A nanobody against a DUF4440 domain-containing protein

The target was a DUF4440 domain-containing protein from Hyphomicrobiales: MMSERKDAGAEADALLTLLRMQEEELLAADQRASPEKVTELLADDFIEFARSGGIHDRDQTIAALARERTKHVRKASDFRVSLLGEGVALLTYRSTRQSPLDLEEQHSLRSSVWVRVQGRWRMRFPRARRAVSRWW

The starting nanobody, numbered sequentially along its chain, was: QVQLQESGGGLVQAGGSLRLSCAASGSIISDKLMGWYRQAPGKQRELVAHSFRGSLTFYADSVKGRFTISRDNAKNTVYLQMNSLKPEDTAVYYCNATDLSGPYEIYNYWGQGTQVTVSS

A model of the two together, with the target as the first chain:
Amino acid sequence: MMSERKDAGAEADALLTLLRMQEEELLAADQRASPEKVTELLADDFIEFARSGGIHDRDQTIAALARERTKHVRKASDFRVSLLGEGVALLTYRSTRQSPLDLEEQHSLRSSVWVRVQGRWRMRFPRARRAVSRWW
Amino acid sequence: QVQLQESGGGLVQAGGSLRLSCAASGSIISDKLMGWYRQAPGKQRELVAHSFRGSLTFYADSVKGRFTISRDNAKNTVYLQMNSLKPEDTAVYYCNATDLSGPYEIYNYWGQGTQVTVSS
């Protein structure tokens, strides 16, 4: 008989896989353009600091993503997860962005706070900083 | 409560293939993160692959391109197709189900494991 148990290592692995998959959906051009998909991934009280300098809530973020004209190629690596408390996780990773019109890659170090709400993990807050090189 | 039973392990020569199966009972796997882990003697258990919500998959770098995780929700079963096997793949392989839907706890369910041995 196999048993149910708490397992900190497997818990961290599961969260990393889940949150990595959800981040990658938000990085994918076709997925991030879908209001239905983004609504599932962002918390009701989500906020972000927009590249334009404003503060966006979930609905504003969805609208901005739906209006994107340039379909950048985005990739992510070096994912790490930390549980900050019950139902609260910090995800960190490196991302790259490349415009189809501009071959130069832009690198960012990213973090996001995820919260568990009604059995689903939703992004509460993202943050990015431009990276000058692979290491910092 | 989920009970998991692995099968399909065995001895295979390098370059060969094996297909592992994990039959689940006691609960439906369709809403769970299903995974395969492996543990070689003297090493820590490592994640090999995850499958979530049908088509979402993840693979460890060491197996990407060679292993394929899949699930059949109607049979309540998850599979690991292992191709181009290497001696480094020798390990006990464990099926795992992770329930991320609970209000406060993340619960894991484990099978008993199946031995895979890859000879050179």
């Amino acid at each position: 008989m196999m048993s149910e148990r708490k397992d900190a290592g497997a818990e961290a692995d599961a969260l990393l896989t889940l949150l990595r998959m959800q981040e990658e959906e938000l990085l994918a051009a076709d997925q991030r353009a879908s209001p239905e998909k983004v609504t599932e991934l962002l918390a009701d009280d989500f906020i972000e600091f927009a590249r334009s300098g404003g503060i966006h809530d979930r609905d504003q973020t969805i609208a901005a993503l739906a209006r994107e004209r340039t379909k950048h190629v985005r990739k992510a690596s070096d994912f790490r997860v930390s549980l900050l408390g019950e139902g609260v996780a910090l995800l960190t990773y490196r991302s790259t962005r490349q415009s189809p019109l501009d071959l130069e890659e832009q690198h960012s170090l990213r973090s996001s706070v995820w919260v568990r709400v009604q059995g689903r993990w939703r992004m509460r807050f993202p943050r990015a900083r431009r990276a000058v090189s692979r290491w910092w | 409560q989920v009970q998991l039973q692995e099968s399909g392990g065995g001895l295979v020569q390098a370059g060969g293939s094996l297909r592992l199966s994990c039959a689940a009972s006691g609960s439906i796997i369709s809403d769970k993160l299903m995974g395969w882990y492996r543990q070689a003697p003297g090493k820590q258990r490592e994640l090999v692959a995850h499958s979530f919500r049908g088509s979402l998959t993840f693979y460890a770098d060491s197996v990407k391109g060679r292993f394929t995780i899949s699930r059949d929700n109607a049979k309540n079963t998850v599979y690991l197709q292992m191709n181009s096997l290497k001696p480094e793949d020798t390990a006990v392989y464990y099926c795992n189900a992770t329930d991320l839907s609970g209000p406060y706890e993340i619960y894991n369910y484990w099978g008993q494991g199946t031995q895979v041995t890859v000879s050179s």

All structures and shifts in binding described here were computed, and none was checked by experiment.

The first step was Asn108Glu in the binder's CDR3, where the asparagine made a backbone-to-backbone hydrogen bond with target Arg5. Computed binding went down, and the starting design remained the running best. The variant could not be placed reliably on the target, so there were no new contacts to explain the result.

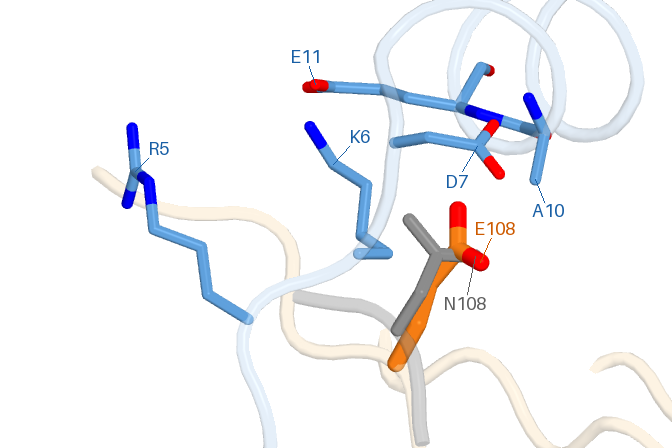
Asn108Glu is shown near target Arg5, Lys6, Asp7 and Glu11, with the old side chain gray, the new one orange and the target's residues blue. Each close-up shows one of several predicted models, with close polar atoms joined by dashes; only those that persist from model to model count as bonds in the text.

Phe52Tyr added a hydroxyl to a CDR2 ring that rested on Leu18, in a helix of the target. Computed binding rose sharply, and the variant became the running best. The tyrosine still lay on Leu18, while binder Arg53, Leu56 and Phe58 gained packing against target Arg120, Glu25 and Met21, respectively. The hydroxyl had no evident hydrogen-bond partner, so it may have acted by settling the whole loop more snugly against the target.

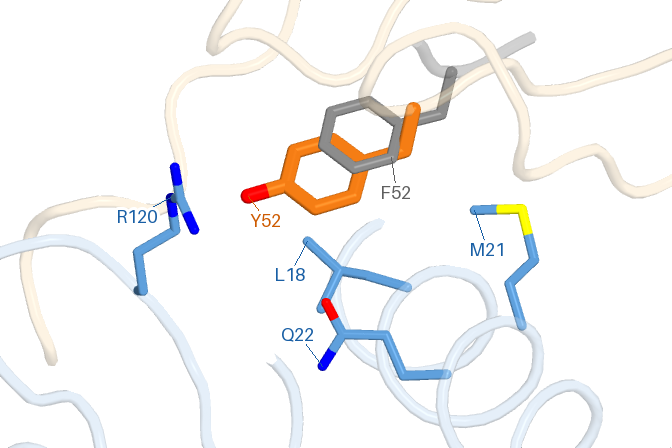
Phe52Tyr is shown with target Leu18, Met21, Gln22 and Arg120.

Ile106Val shortened a CDR3 side chain that lay against target Glu11. The change was expected to hurt badly and was not kept. Valine still reached Glu11, but binder Arg45 lost its salt bridge to target Asp7, and binder His50 lost its packing on target Asp13. The longer side chain may have served as a spacer that kept other parts of the interface aligned.

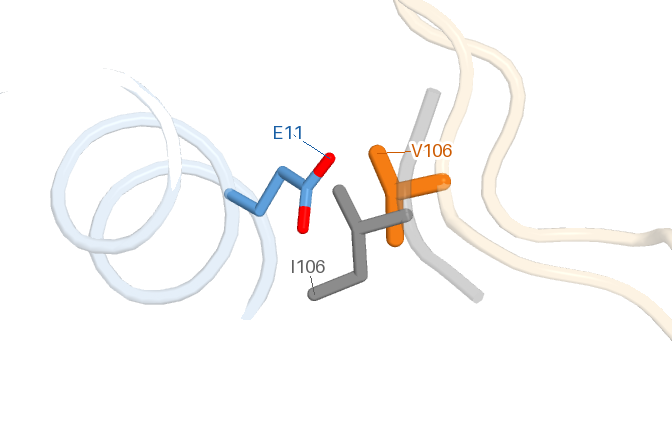
Ile106Val is shown beside target Glu11.

Phe58His replaced a CDR2 ring that spanned target Thr17, Arg20 and Met21. Computed binding fell steeply, so phenylalanine stayed. Histidine touched the same residues, but binder His50 came away from target Asp13, and binder Leu56 from target Glu25. A smaller, more polar ring was probably a poorer cover for the methionine and the nonpolar parts of its neighbours.

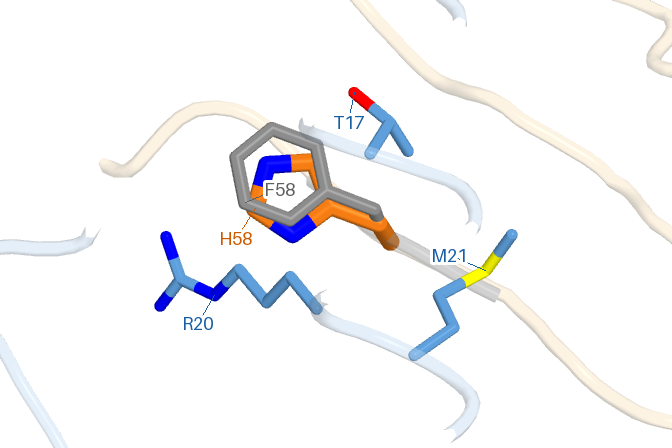
Phe58His is shown with target Thr17, Arg20 and Met21.

Arg53His altered a CDR2 residue that packed against target Arg120 despite their shared positive charge. Computed binding went far down, and the running best kept its arginine. No dependable model of the bound variant emerged, which left the cause open. Removing an apparent charge repulsion was evidently not enough to improve the prediction.

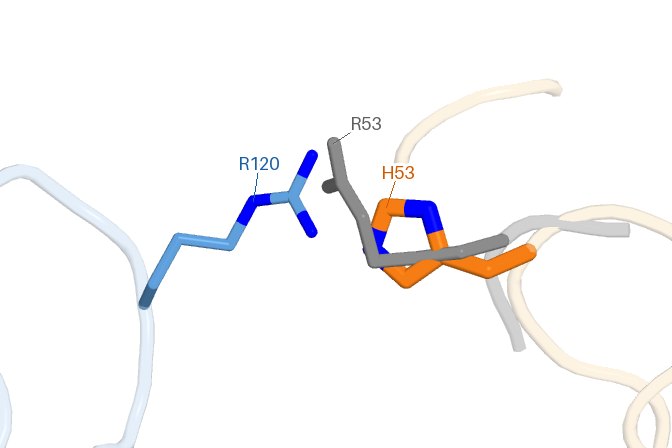
Arg53His is shown beside target Arg120.

Tyr104Arg exchanged a CDR3 ring that lay on Glu86, in a loop of the target. This change was expected to help, and it was carried forward. Arginine packed against the same glutamate. A positive side chain plausibly suited that acidic neighbour better, although no salt bridge appeared in the model.

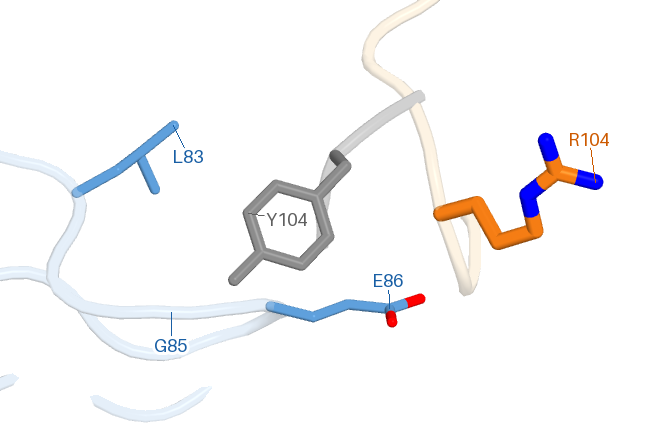
Tyr104Arg is shown with target Leu83, Gly85 and Glu86.

Ser101Asp + Tyr109Lys changed two CDR3 residues, the serine touching target Gly119 and the tyrosine target Glu4. Computed binding went down, and neither change was kept. Both new residues held on to those partners, but hydrogen bonds disappeared between binder Tyr37 and target Asp13, and from the backbones of binder Leu100 and Gly102 to target Trp121 and Arg116, respectively. The new charges may have disturbed the loop's fit, though their effects could not be separated.

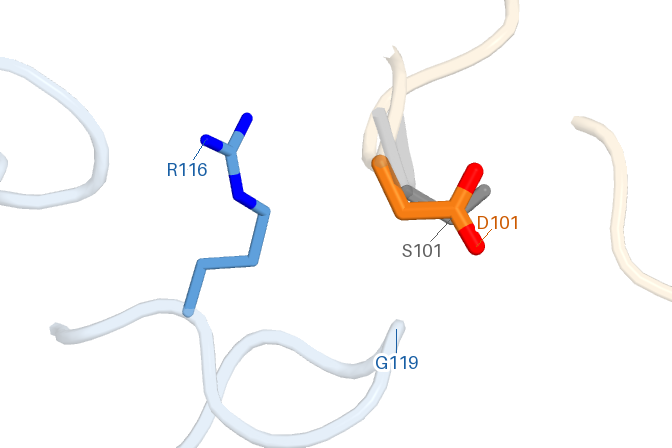
Ser101Asp is shown with target Arg116 and Gly119.

The next step was Leu100Phe + Ile106Met, also in CDR3. The leucine had touched target Ala14, Leu15 and Leu18, with a backbone hydrogen bond to Trp121, and the isoleucine had rested on target Glu11. Computed binding went up, and both changes entered the running best. Phe100 packed on target Leu18 and Trp121, its backbone now bonding to Arg116, while Met106 stayed on Glu11. Binder Ser101 left target Gly119, and binder Glu105 gained a hydrogen bond to the backbone of target Gly87 while nearing the like-charged Glu86. An aromatic ring against tryptophan was a plausible source of the gain, but the flexible methionine could also have contributed.

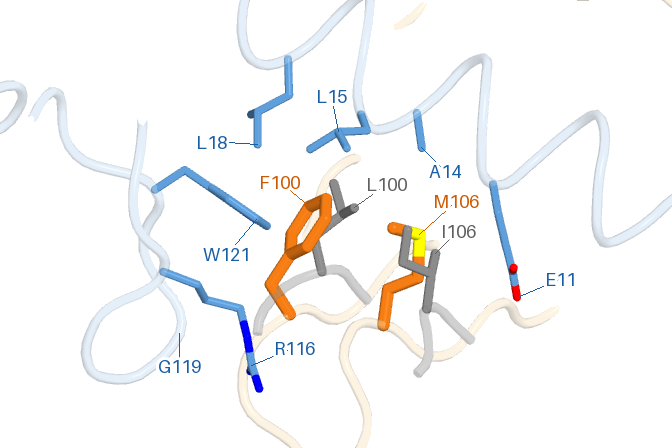
Leu100Phe + Ile106Met is shown with target Glu11, Leu18, Arg116 and Trp121.

In Arg53Gly + Phe100Leu, the arginine had packed on target Arg120 and by now also formed a salt bridge with Glu40, while the phenylalanine had lain against target Leu18 and Trp121. A large drop in computed binding ruled the pair out. Glycine made no lasting contact, and leucine resumed its earlier ones. Binder Leu47 parted from target Asp13, and binder Glu105 lost its bond to target Gly87. Since leucine had served in earlier running bests, losing the arginine may have mattered more, but this step did not isolate it.

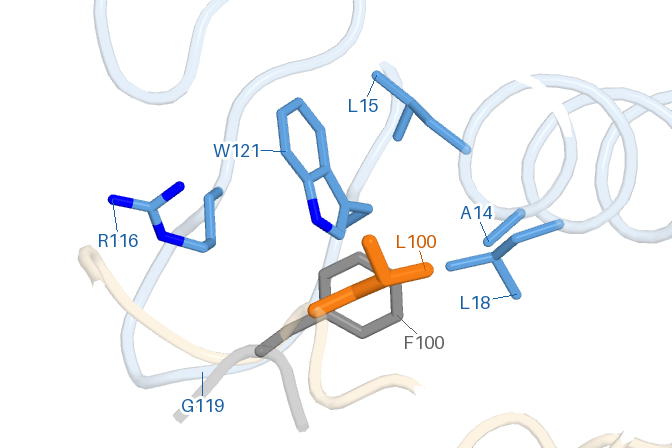
Phe100Leu is shown with target Ala14, Leu15, Leu18 and Trp121.

Leu56Arg put a charge at a CDR2 position that touched target Met21 and Glu25. It was expected to hurt, and leucine was retained. Arginine kept both contacts but formed no salt bridge with the glutamate. New contacts elsewhere, including binder Phe100 on target Ala14 and binder Tyr109 on target Ser3, did not compensate. The site probably favored nonpolar packing despite the acid nearby.

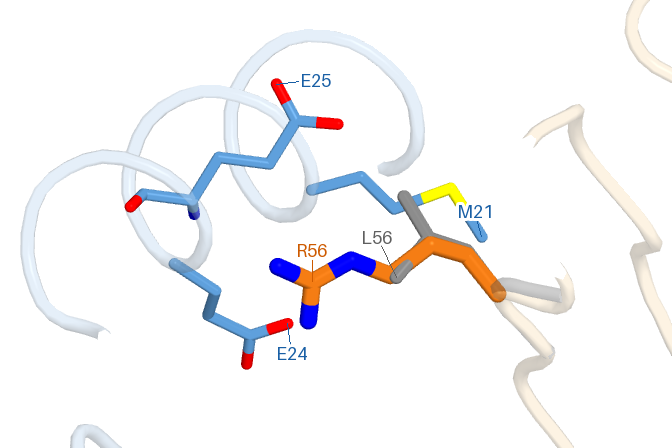
Leu56Arg is shown with target Met21, Glu24 and Glu25, the old binder laid onto the new pose.

Gly54Asn + Leu56Thr changed the same leucine, on target Met21 and Glu25, along with a CDR2 glycine that had no stable partner. Computed binding dropped heavily, leaving the running best as it was. Asparagine found no partner either, and threonine reached only Met21. Binder Tyr52 gained contact with that methionine as binder Phe58 lost it, and binder Phe100 left target Trp121. Either the shorter side chain or the loss of glycine's backbone freedom could have driven this rearrangement.

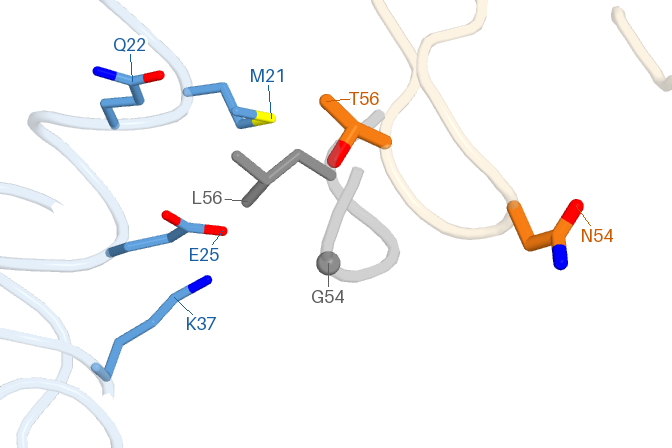
Gly54Asn + Leu56Thr is shown with target Met21, Gln22, Glu25 and Lys37.

Phe100Pro replaced the residue whose ring met target Leu18 and Trp121 and whose backbone bonded to Arg116. The change was expected to hurt greatly and was discarded. Proline kept only Leu18, although the backbone of binder Pro103 picked up a bond to Arg116. Proline's small ring probably could not reach the tryptophan, and its rigidity may have reshaped CDR3.

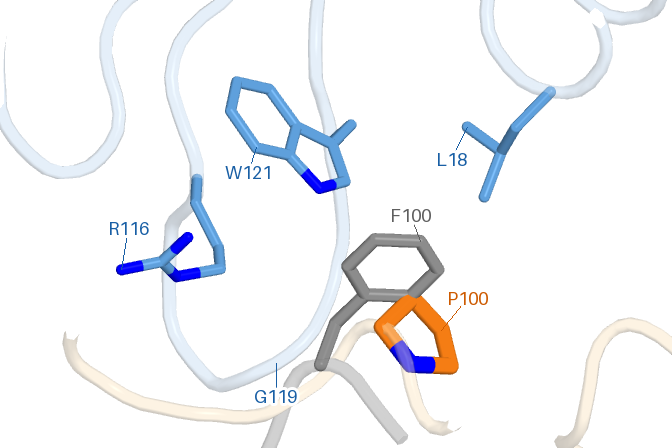
Phe100Pro is shown with target Leu18, Arg116, Gly119 and Trp121.

Tyr52Asp + Arg104Gly removed the ring on target Leu18 and an arginine that by then only grazed target Arg116. Computed binding went down sharply, so both residues stayed as they were. Aspartate merely brushed target Leu18 and Met21, and glycine scarcely met target Glu86 and Arg116. A short, charged side chain was probably ill suited to the hydrophobic patch, though the glycine may have shared the blame.

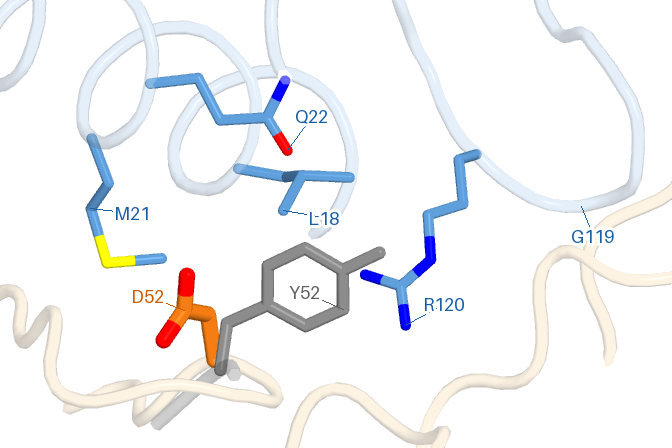
Tyr52Asp is shown with target Leu18, Met21, Gln22 and Arg120.

Phe58Asn + Phe100Asp exchanged two rings for polar groups, the first ring having covered target Thr17, Arg20 and Met21, and the second Leu18 and Trp121. Together they sent computed binding far down and were set aside. The binder shifted on the target, and Asn58 retained only Arg20. Asp100 kept the backbone bond to target Arg116, added a salt bridge to it and hydrogen-bonded to Trp121. These polar links apparently could not repay the lost nonpolar packing, perhaps because polar groups must shed water before they pair.

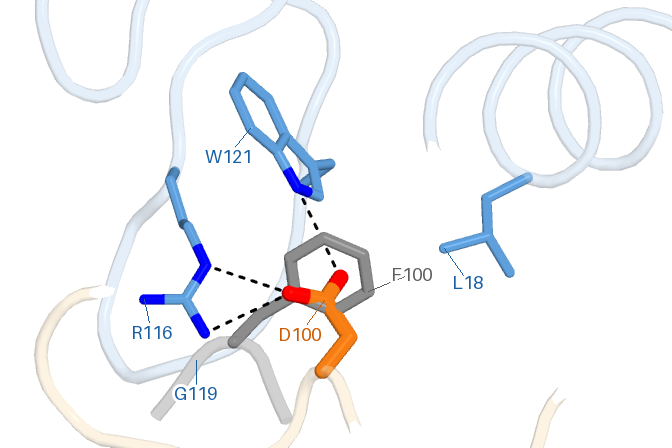
Phe100Asp is shown with target Leu18, Arg116, Gly119 and Trp121.

Asn108Tyr enlarged a CDR3 residue that now made only glancing contact with target Glu11. Computed binding went down, and asparagine remained. Tyrosine packed on Glu11, and binder Pro103 and Arg104 gained contacts with target Arg116 and Glu86, respectively, but binder Glu105 lost its bond to target Gly87. The bulkier residue may have nudged the loop, though the contacts gave no clear explanation.

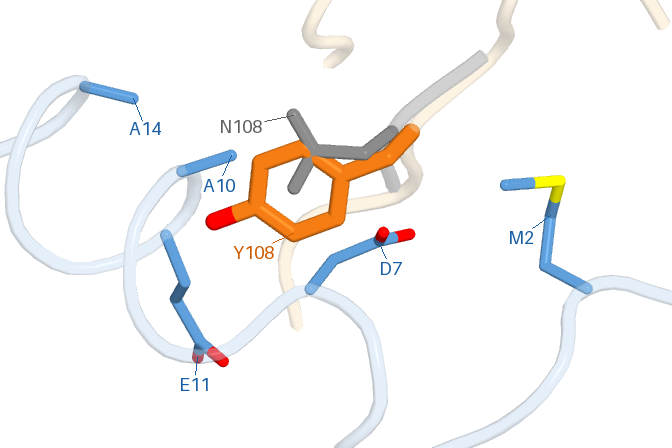
Asn108Tyr is shown with target Asp7, Ala10, Glu11 and Ala14.

The best design overall carried Phe52Tyr + Leu100Phe + Tyr104Arg + Ile106Met. Its interface was modelled with confidence, and its computed binding stood far above that of the start. Its sequence was: QVQLQESGGGLVQAGGSLRLSCAASGSIISDKLMGWYRQAPGKQRELVAHSYRGSLTFYADSVKGRFTISRDNAKNTVYLQMNSLKPEDTAVYYCNATDFSGPREMYNYWGQGTQVTVSS

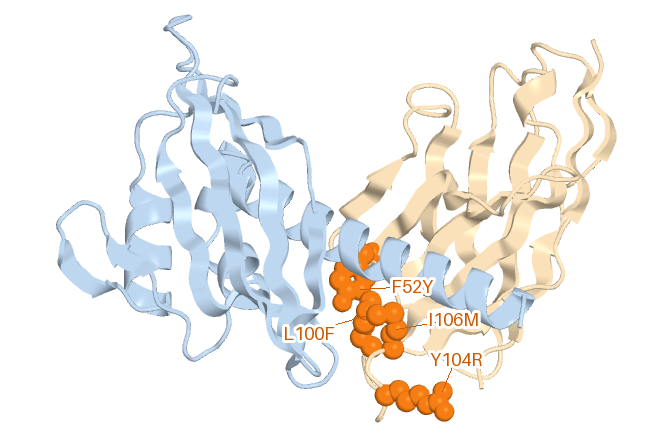
The whole final complex is shown with the target pale blue, the binder pale orange and the side chains that differ from the start as orange spheres.

The predictions favored a binder that covered the target's helical surface from Thr17 to Glu25 with aromatic and nonpolar side chains: tyrosine at binder position 52, leucine at 56 and phenylalanine at 58. Beside them, they favored arginine at 53, within reach of target Glu40 and Arg120. In CDR3 they favored phenylalanine at 100, against target Leu18 and Trp121, together with methionine at 106, against Glu11. Arginine was preferred to tyrosine at 104, and the loop's backbone hydrogen bonds to target Arg116 appeared worth preserving.

The single changes to avoid were histidine at 53 or 58, arginine at 56, proline at 100, valine at 106, and glutamate or tyrosine at 108. Paired changes that put small polar residues at 52, 56, 58 or 100 also fared poorly. On this target, computed binding seemed to depend more on keeping the nonpolar patch covered and the loops seated than on adding polar links.